# Mutating a nanobody against nucleoside diphosphate kinase

A phenylalanine on a helix of nucleoside diphosphate kinase lies at the center of this binding site, and all three binding loops (CDRs) of the starting nanobody gather around it.

Target: MERTFTMVKPDGVRKSLAGEIIKRYESAGLKLIALKLVRLSQEKAEELYSIHKGKPFYNELVDFIISGPVVPMVLEGENAVNRVRDIMGATNPKEAAPGTIRGDFAEEISENIVHGADSVESANREIPVFFSEIELVD

Starting nanobody: QLQLVESGGGLVQAGGSMRLSCAASGTSSLLYMGWHRQAPGKQRELVAKIFGTPATYDDSVKGRFTISRDNTKNTVYLQMNSLKVEDTAVYYCAAYANPEDPEPYWGQGTQVTVSS

Co-folded model of the target and the binder:
Amino acid sequence: MERTFTMVKPDGVRKSLAGEIIKRYESAGLKLIALKLVRLSQEKAEELYSIHKGKPFYNELVDFIISGPVVPMVLEGENAVNRVRDIMGATNPKEAAPGTIRGDFAEEISENIVHGADSVESANREIPVFFSEIELVD
Amino acid sequence: QLQLVESGGGLVQAGGSMRLSCAASGTSSLLYMGWHRQAPGKQRELVAKIFGTPATYDDSVKGRFTISRDNTKNTVYLQMNSLKVEDTAVYYCAAYANPEDPEPYWGQGTQVTVSS
């Protein structure tokens, strides 16, 4: 069974969307394996966003993700990486379809509610940043 | 497909002003927009950027250059005041539509020449 990483960002938590987001993933048939409410350290945020290091907006991404609490999660299901990203919607909220998280709730590309791993390789890298093996419940 | 077109370059005397424009097409919104420049024999360098607020500037242009965005025209501007000969370069608009894109989209560049 494929596992993926997703996270409610500080703007999603501020808008009180964590419950709605979890509901959407579970309604799609994805199994919740791990979840926590945390404030990210600079170090953890840099670890998560390491693939963006060197891009001109990297510091702003890191600064945003540490600006408030977040809800990292691990989900499991067939094709989980792609299914979570489909539920999230396009990264640009103006292009995100109605019925997706971003289409329904996001207003700006820089504050787009949720993060989701873009591949199985990314999920395998991102999960251990936030969760130890004993925190993965199955 | 995202396309960027710069305009507004040319010849200007030192101390003068010039406004560059970068019109974006092929998307409704952009994550990041920035102006870069490349002087002869030099590497391309960031001049000004917008990613959320506030805008950020290279120290060499701070207080003289202003980046701004017109959301109704999907256009970013670079207002350049108190121009110096060392501002002579080809100026390029750069944008990301998606943070996961490995490379930015680039315009073709517009020449700015500051004469003494």

That residue is the target's Phe57. Numbering runs sequentially along each chain, without an antibody scheme. All structures here are computed models, and the outcomes are predictions drawn from them, not measurements. Each candidate is made from, and compared with, the working design, meaning the best so far.

## L31R

The binder's Leu31, in CDR1, rests against target Phe57 and Ile109. What happens with arginine in its place?

Result: The candidate scores below the starting design and is set aside. No reliable pose emerges, but a charged group probably suits these hydrophobic neighbors poorly.

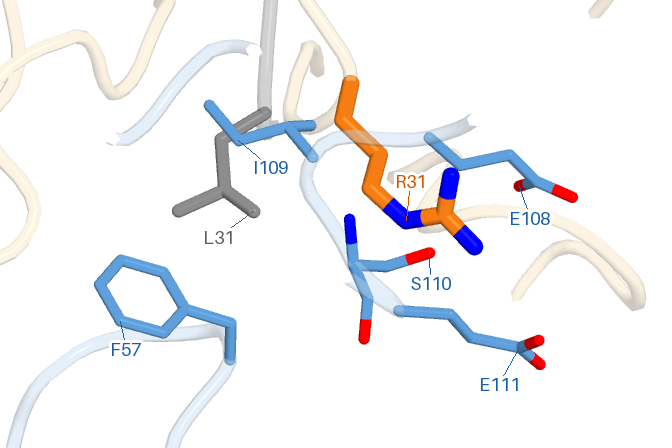
L31R laid onto the earlier pose near target Phe57 and Ile109, with the old side chain gray, the new one orange and target residues blue. The close-ups each come from a single predicted structure, whose polar contacts are dashed; a bond that most other predictions lack is treated as absent in the text.

## T27N + K49N

The binder's Thr27, in CDR1, grazes target Asn92 and Glu95. Its Lys49, in CDR2, forms a salt bridge with target Glu60 and a hydrogen bond to the backbone of Pro56. How does asparagine fare at both positions?

Result: The pair underperforms in silico and is dropped. Its placement is uncertain. Short, neutral asparagine cannot reproduce the salt bridge, a plausible cost, though neither mutation is tested alone.

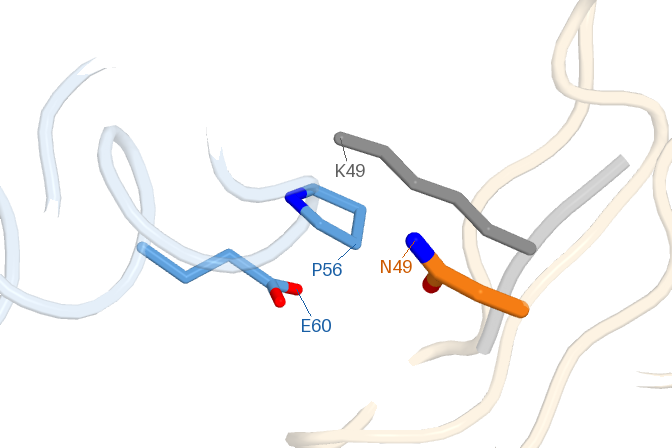
K49N beside target Pro56 and Glu60.

## S29A

In CDR1, the binder's Ser29 lightly brushes target Asn92 and Lys94. Does removing its hydroxyl matter?

Result: The candidate scores about level with the working design, so serine stays. Ala29 sits against target Asn92, suggesting that either small side chain fits at this stage.

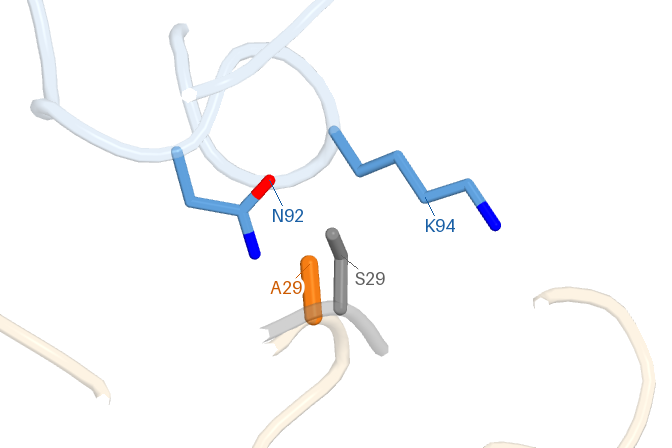
S29A beside target Asn92 and Lys94.

## Y96F

The binder's Tyr96, in CDR3, lies against target Lys55, Pro56 and Phe57. What follows if the ring stays and its hydroxyl goes?

Result: This candidate is predicted to bind far worse, and tyrosine remains. The complex cannot be modelled with confidence, and the original contacts do not explain why the hydroxyl matters so much.

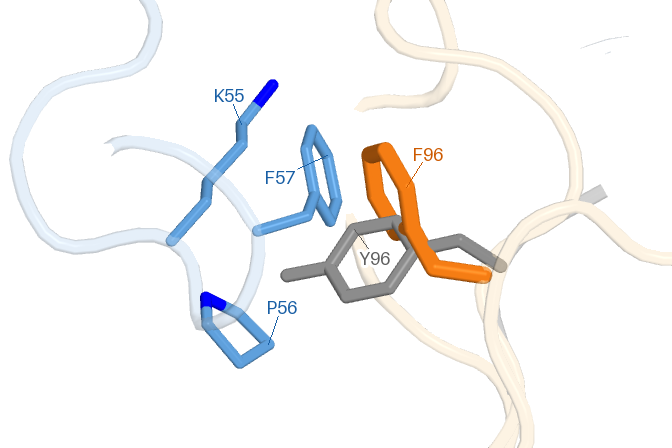
Y96F laid onto the earlier pose, with target Lys55, Pro56 and Phe57.

## L31Y

The binder's Leu31 still touches target Phe57 and Ile109. How does tyrosine compare?

Result: It outperforms leucine in silico, and the candidate becomes the working design. Tyr31 keeps both neighbors and also reaches target Thr91. Elsewhere, binder Ser29 settles against target Glu95, and binder Lys49 against target Pro56. The ring probably covers more of this largely hydrophobic patch without bringing the charge that arginine does.

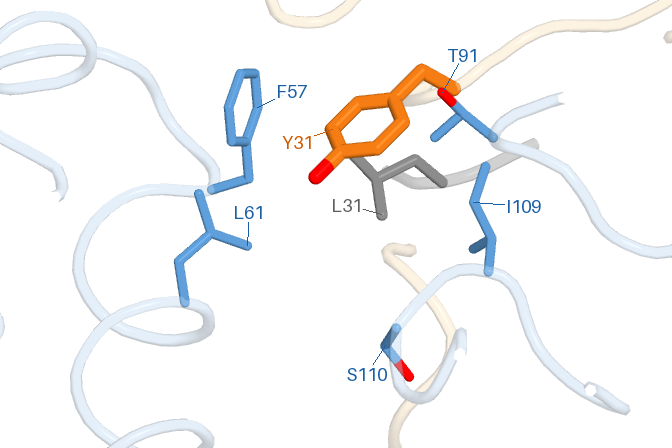
L31Y among target Phe57, Thr91 and Ile109.

## M33A + P54R

Neither the binder's Met33, in CDR1, nor its Pro54, in CDR2, makes lasting contact with the target. What do alanine and arginine do here?

Result: Together they score above the working design, and both carry forward. Arg54 lies against target Glu60, while Ala33 has no consistent partner. The packing just gained by binder Ser29 and Lys49 disappears. A positive charge near an acidic surface may help, but the two mutations' effects cannot be separated.

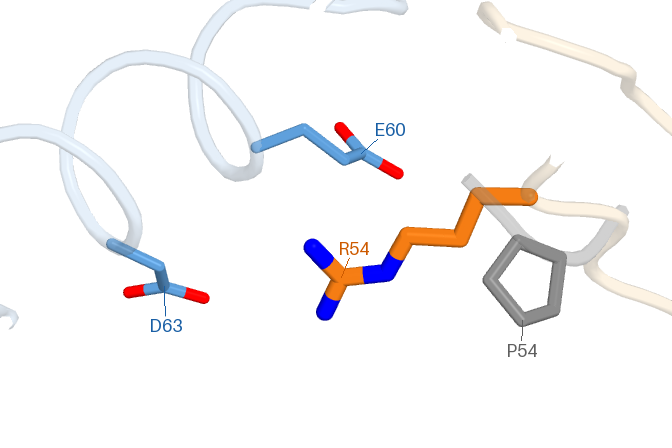
P54R near target Glu60 and Asp63.

## Y31M + D101W

Binder Tyr31 meets target Phe57, Thr91 and Ile109, while binder Asp101, in CDR3, hydrogen-bonds through its backbone to target Lys55. What comes of methionine and tryptophan in their places?

Result: The candidate is predicted to bind worse and is not kept. Trp101 preserves the backbone bond, but Met31 touches only target Phe57 and Ile109, and binder Ser29 loses a hydrogen bond to target Glu95. Losing target Thr91 may contribute, although the bulky tryptophan could share the blame.

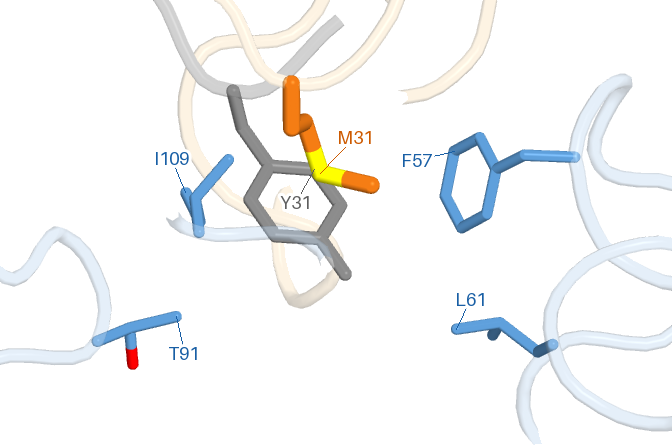
Y31M among target Phe57, Thr91 and Ile109.

## G52L

The binder's Gly52, in CDR2, skims target Glu108, Ile109 and Ser110. What does a leucine side chain do there?

Result: Leucine scores below glycine, which stays. Leu52 contacts target Phe64 and Ser110, but the hydrogen bond from binder Ser29 to target Glu95 is lost. The added bulk may shift the nanobody, or the loop may need glycine's flexibility.

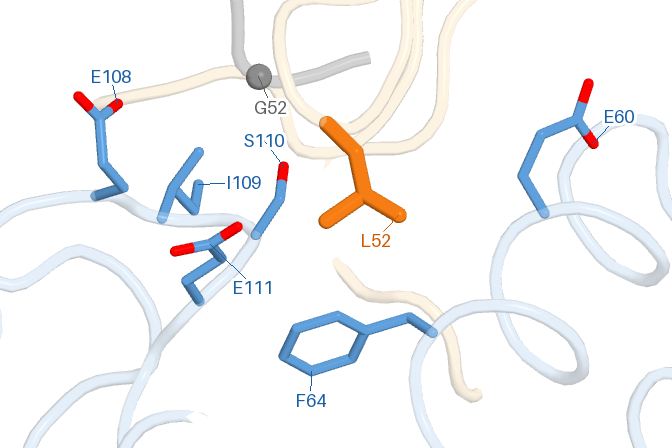
G52L near target Phe64, Glu108, Ile109 and Ser110.

## S28A

Ser28, in the binder's CDR1, hydrogen-bonds to target Glu95. How does the design respond to alanine?

Result: It underperforms by a wide margin in silico, so serine is retained. There is no dependable pose to inspect. Alanine lacks the hydroxyl, which suggests that the bond to the glutamate is an important anchor.

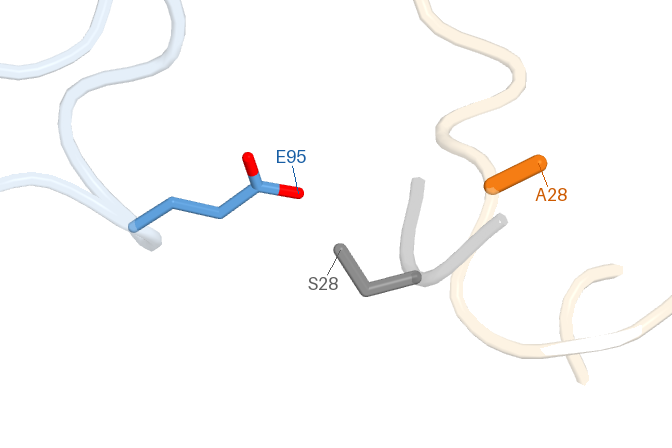
S28A laid onto the earlier pose beside target Glu95.

## Y32L

The binder's Tyr32, in CDR1, presses against target Pro56 and Phe57. What changes when leucine replaces the ring?

Result: The candidate scores below the working design and is discarded. Leu32 keeps both neighbors, but other contacts rearrange. Binder Ser28 gains a hydrogen bond to target Asn92 and contact with Lys94, and binder Arg54 reaches target Asp63. Meanwhile, binder Ser29 loses its bond to target Glu95, and binder Tyr31 and Tyr96 part from target Thr91 and Lys55, respectively. The ring may therefore help set how the whole nanobody sits.

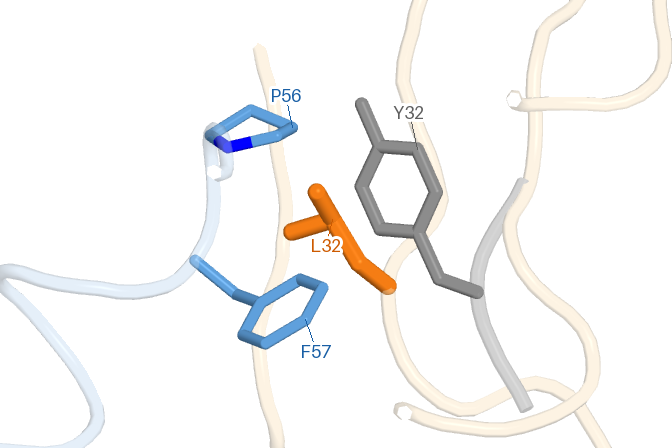
Y32L against target Pro56 and Phe57.

## Y31N + P99V + D101T

Binder Tyr31 covers target Phe57, Thr91 and Ile109. In CDR3, binder Pro99 touches target Phe57 and uses its backbone to hydrogen-bond to His52 and Lys55, while the backbone of binder Asp101 also bonds to that lysine. How do asparagine, valine and threonine fare together?

Result: Predicted binding is far worse, and none is kept. The model leaves the pose unresolved. Losing both aromatic packing and proline's rigidity could explain this, but no single mutation can be blamed.

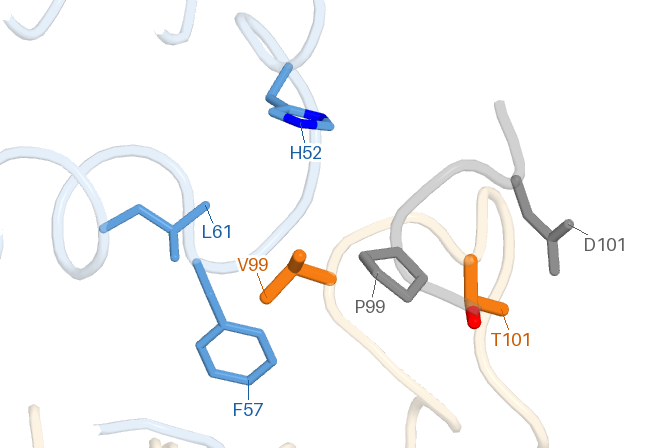
P99V + D101T near target His52, Phe57 and Leu61.

## S29K

The binder's Ser29 now hydrogen-bonds to target Asn92 and Glu95. What does a lysine do beside that glutamate?

Result: Lysine underperforms serine in silico and is dropped. Lys29 touches target Glu95 but forms no salt bridge, and the hydrogen bonds vanish. Given the earlier tolerance of alanine, size or charge may matter more than the missing hydroxyl.

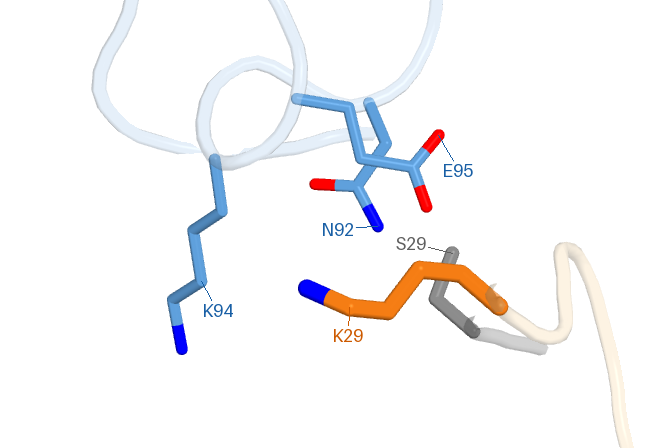
S29K beside target Asn92, Lys94 and Glu95.

## E100Y

The binder's Glu100, in CDR3, forms a salt bridge with target Arg85 and also sits near the negative charge of target Asp118. What is the effect of tyrosine?

Result: The candidate is predicted to bind better and becomes the working design. Tyr100 nestles against target Ile51, His52 and Asp118. The new packing and the relief of charge repulsion apparently outweigh the lost salt bridge.

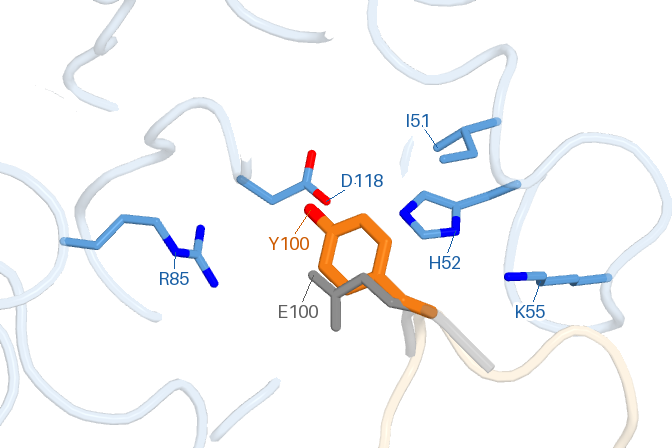
E100Y among target Ile51, His52, Arg85 and Asp118.

## T53R + A55T + T56S

In the binder's CDR2, Thr53 just reaches target Glu108, Ala55 has no regular partner, and Thr56 grazes target Glu60. What happens with arginine, threonine and serine, respectively?

Result: The combination scores above the working design, and all three are adopted. Arg53 lies along target Glu108, and binder Arg54 gains a salt bridge with target Glu111. Binder Thr55 and Ser56 make no persistent contact. A more positive loop plausibly suits this acidic stretch, though no mutation is isolated.

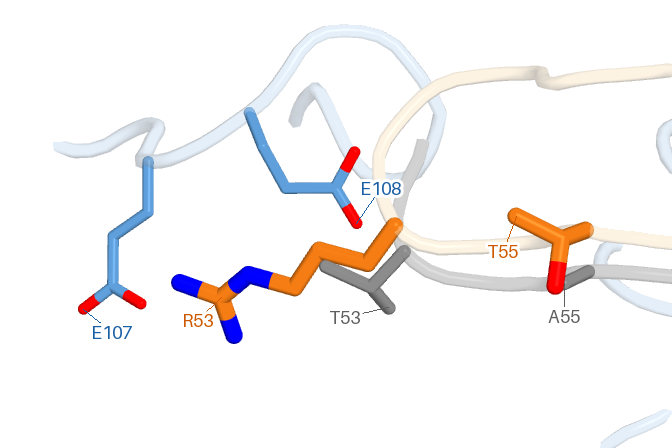
T53R + A55T near target Glu107 and Glu108.

## R53K

Binder Arg53 rests on target Glu108. Does it matter which basic side chain sits here?

Result: Predicted binding is essentially unchanged, and arginine stays. Lys53 also meets target Glu108, so either long, positive side chain seems to serve.

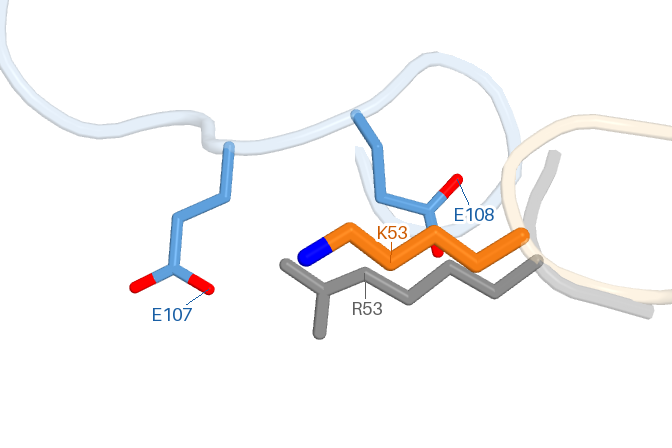
R53K beside target Glu107 and Glu108.

## L31Y + M33A + T53R + P54R + A55T + T56S + E100Y

The best design overall carries these mutations. It scores far above the starting nanobody, and its interface is modelled with confidence.

Final nanobody: QLQLVESGGGLVQAGGSMRLSCAASGTSSLYYAGWHRQAPGKQRELVAKIFGRRTSYDDSVKGRFTISRDNTKNTVYLQMNSLKVEDTAVYYCAAYANPYDPEPYWGQGTQVTVSS

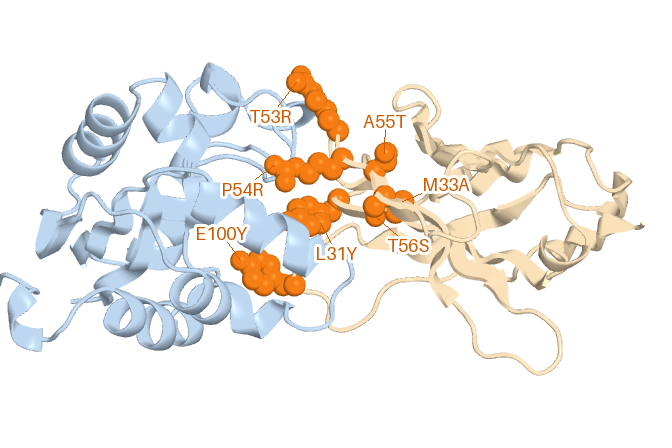
The whole final complex, with the target pale blue, the binder pale orange and side chains that differ from the start as orange spheres.

## What does this target want from a binder?

The predictions favor rings around target Phe57, supplied by binder Tyr31, Tyr32, Phe51, Tyr96 and Pro99, although Phe51 is never varied. They also prefer tyrosine to glutamate at binder position 100, beside target Ile51, His52 and Asp118.

Polar contacts frame this core. The binder's small Ser28 and Ser29 hydrogen-bond to target Glu95, with the hydroxyl at 28 apparently the more important, and the CDR3 backbone bonds to target His52 and Lys55. The favored CDR2 is positive, with binder Lys49, Arg53 (or lysine) and Arg54 facing target Glu60, Glu108 and Glu111.

On the binder, the models argue against arginine at 31, lysine at 29, leucine at 32 or 52, and above all removing the hydroxyl of Ser28 or Tyr96.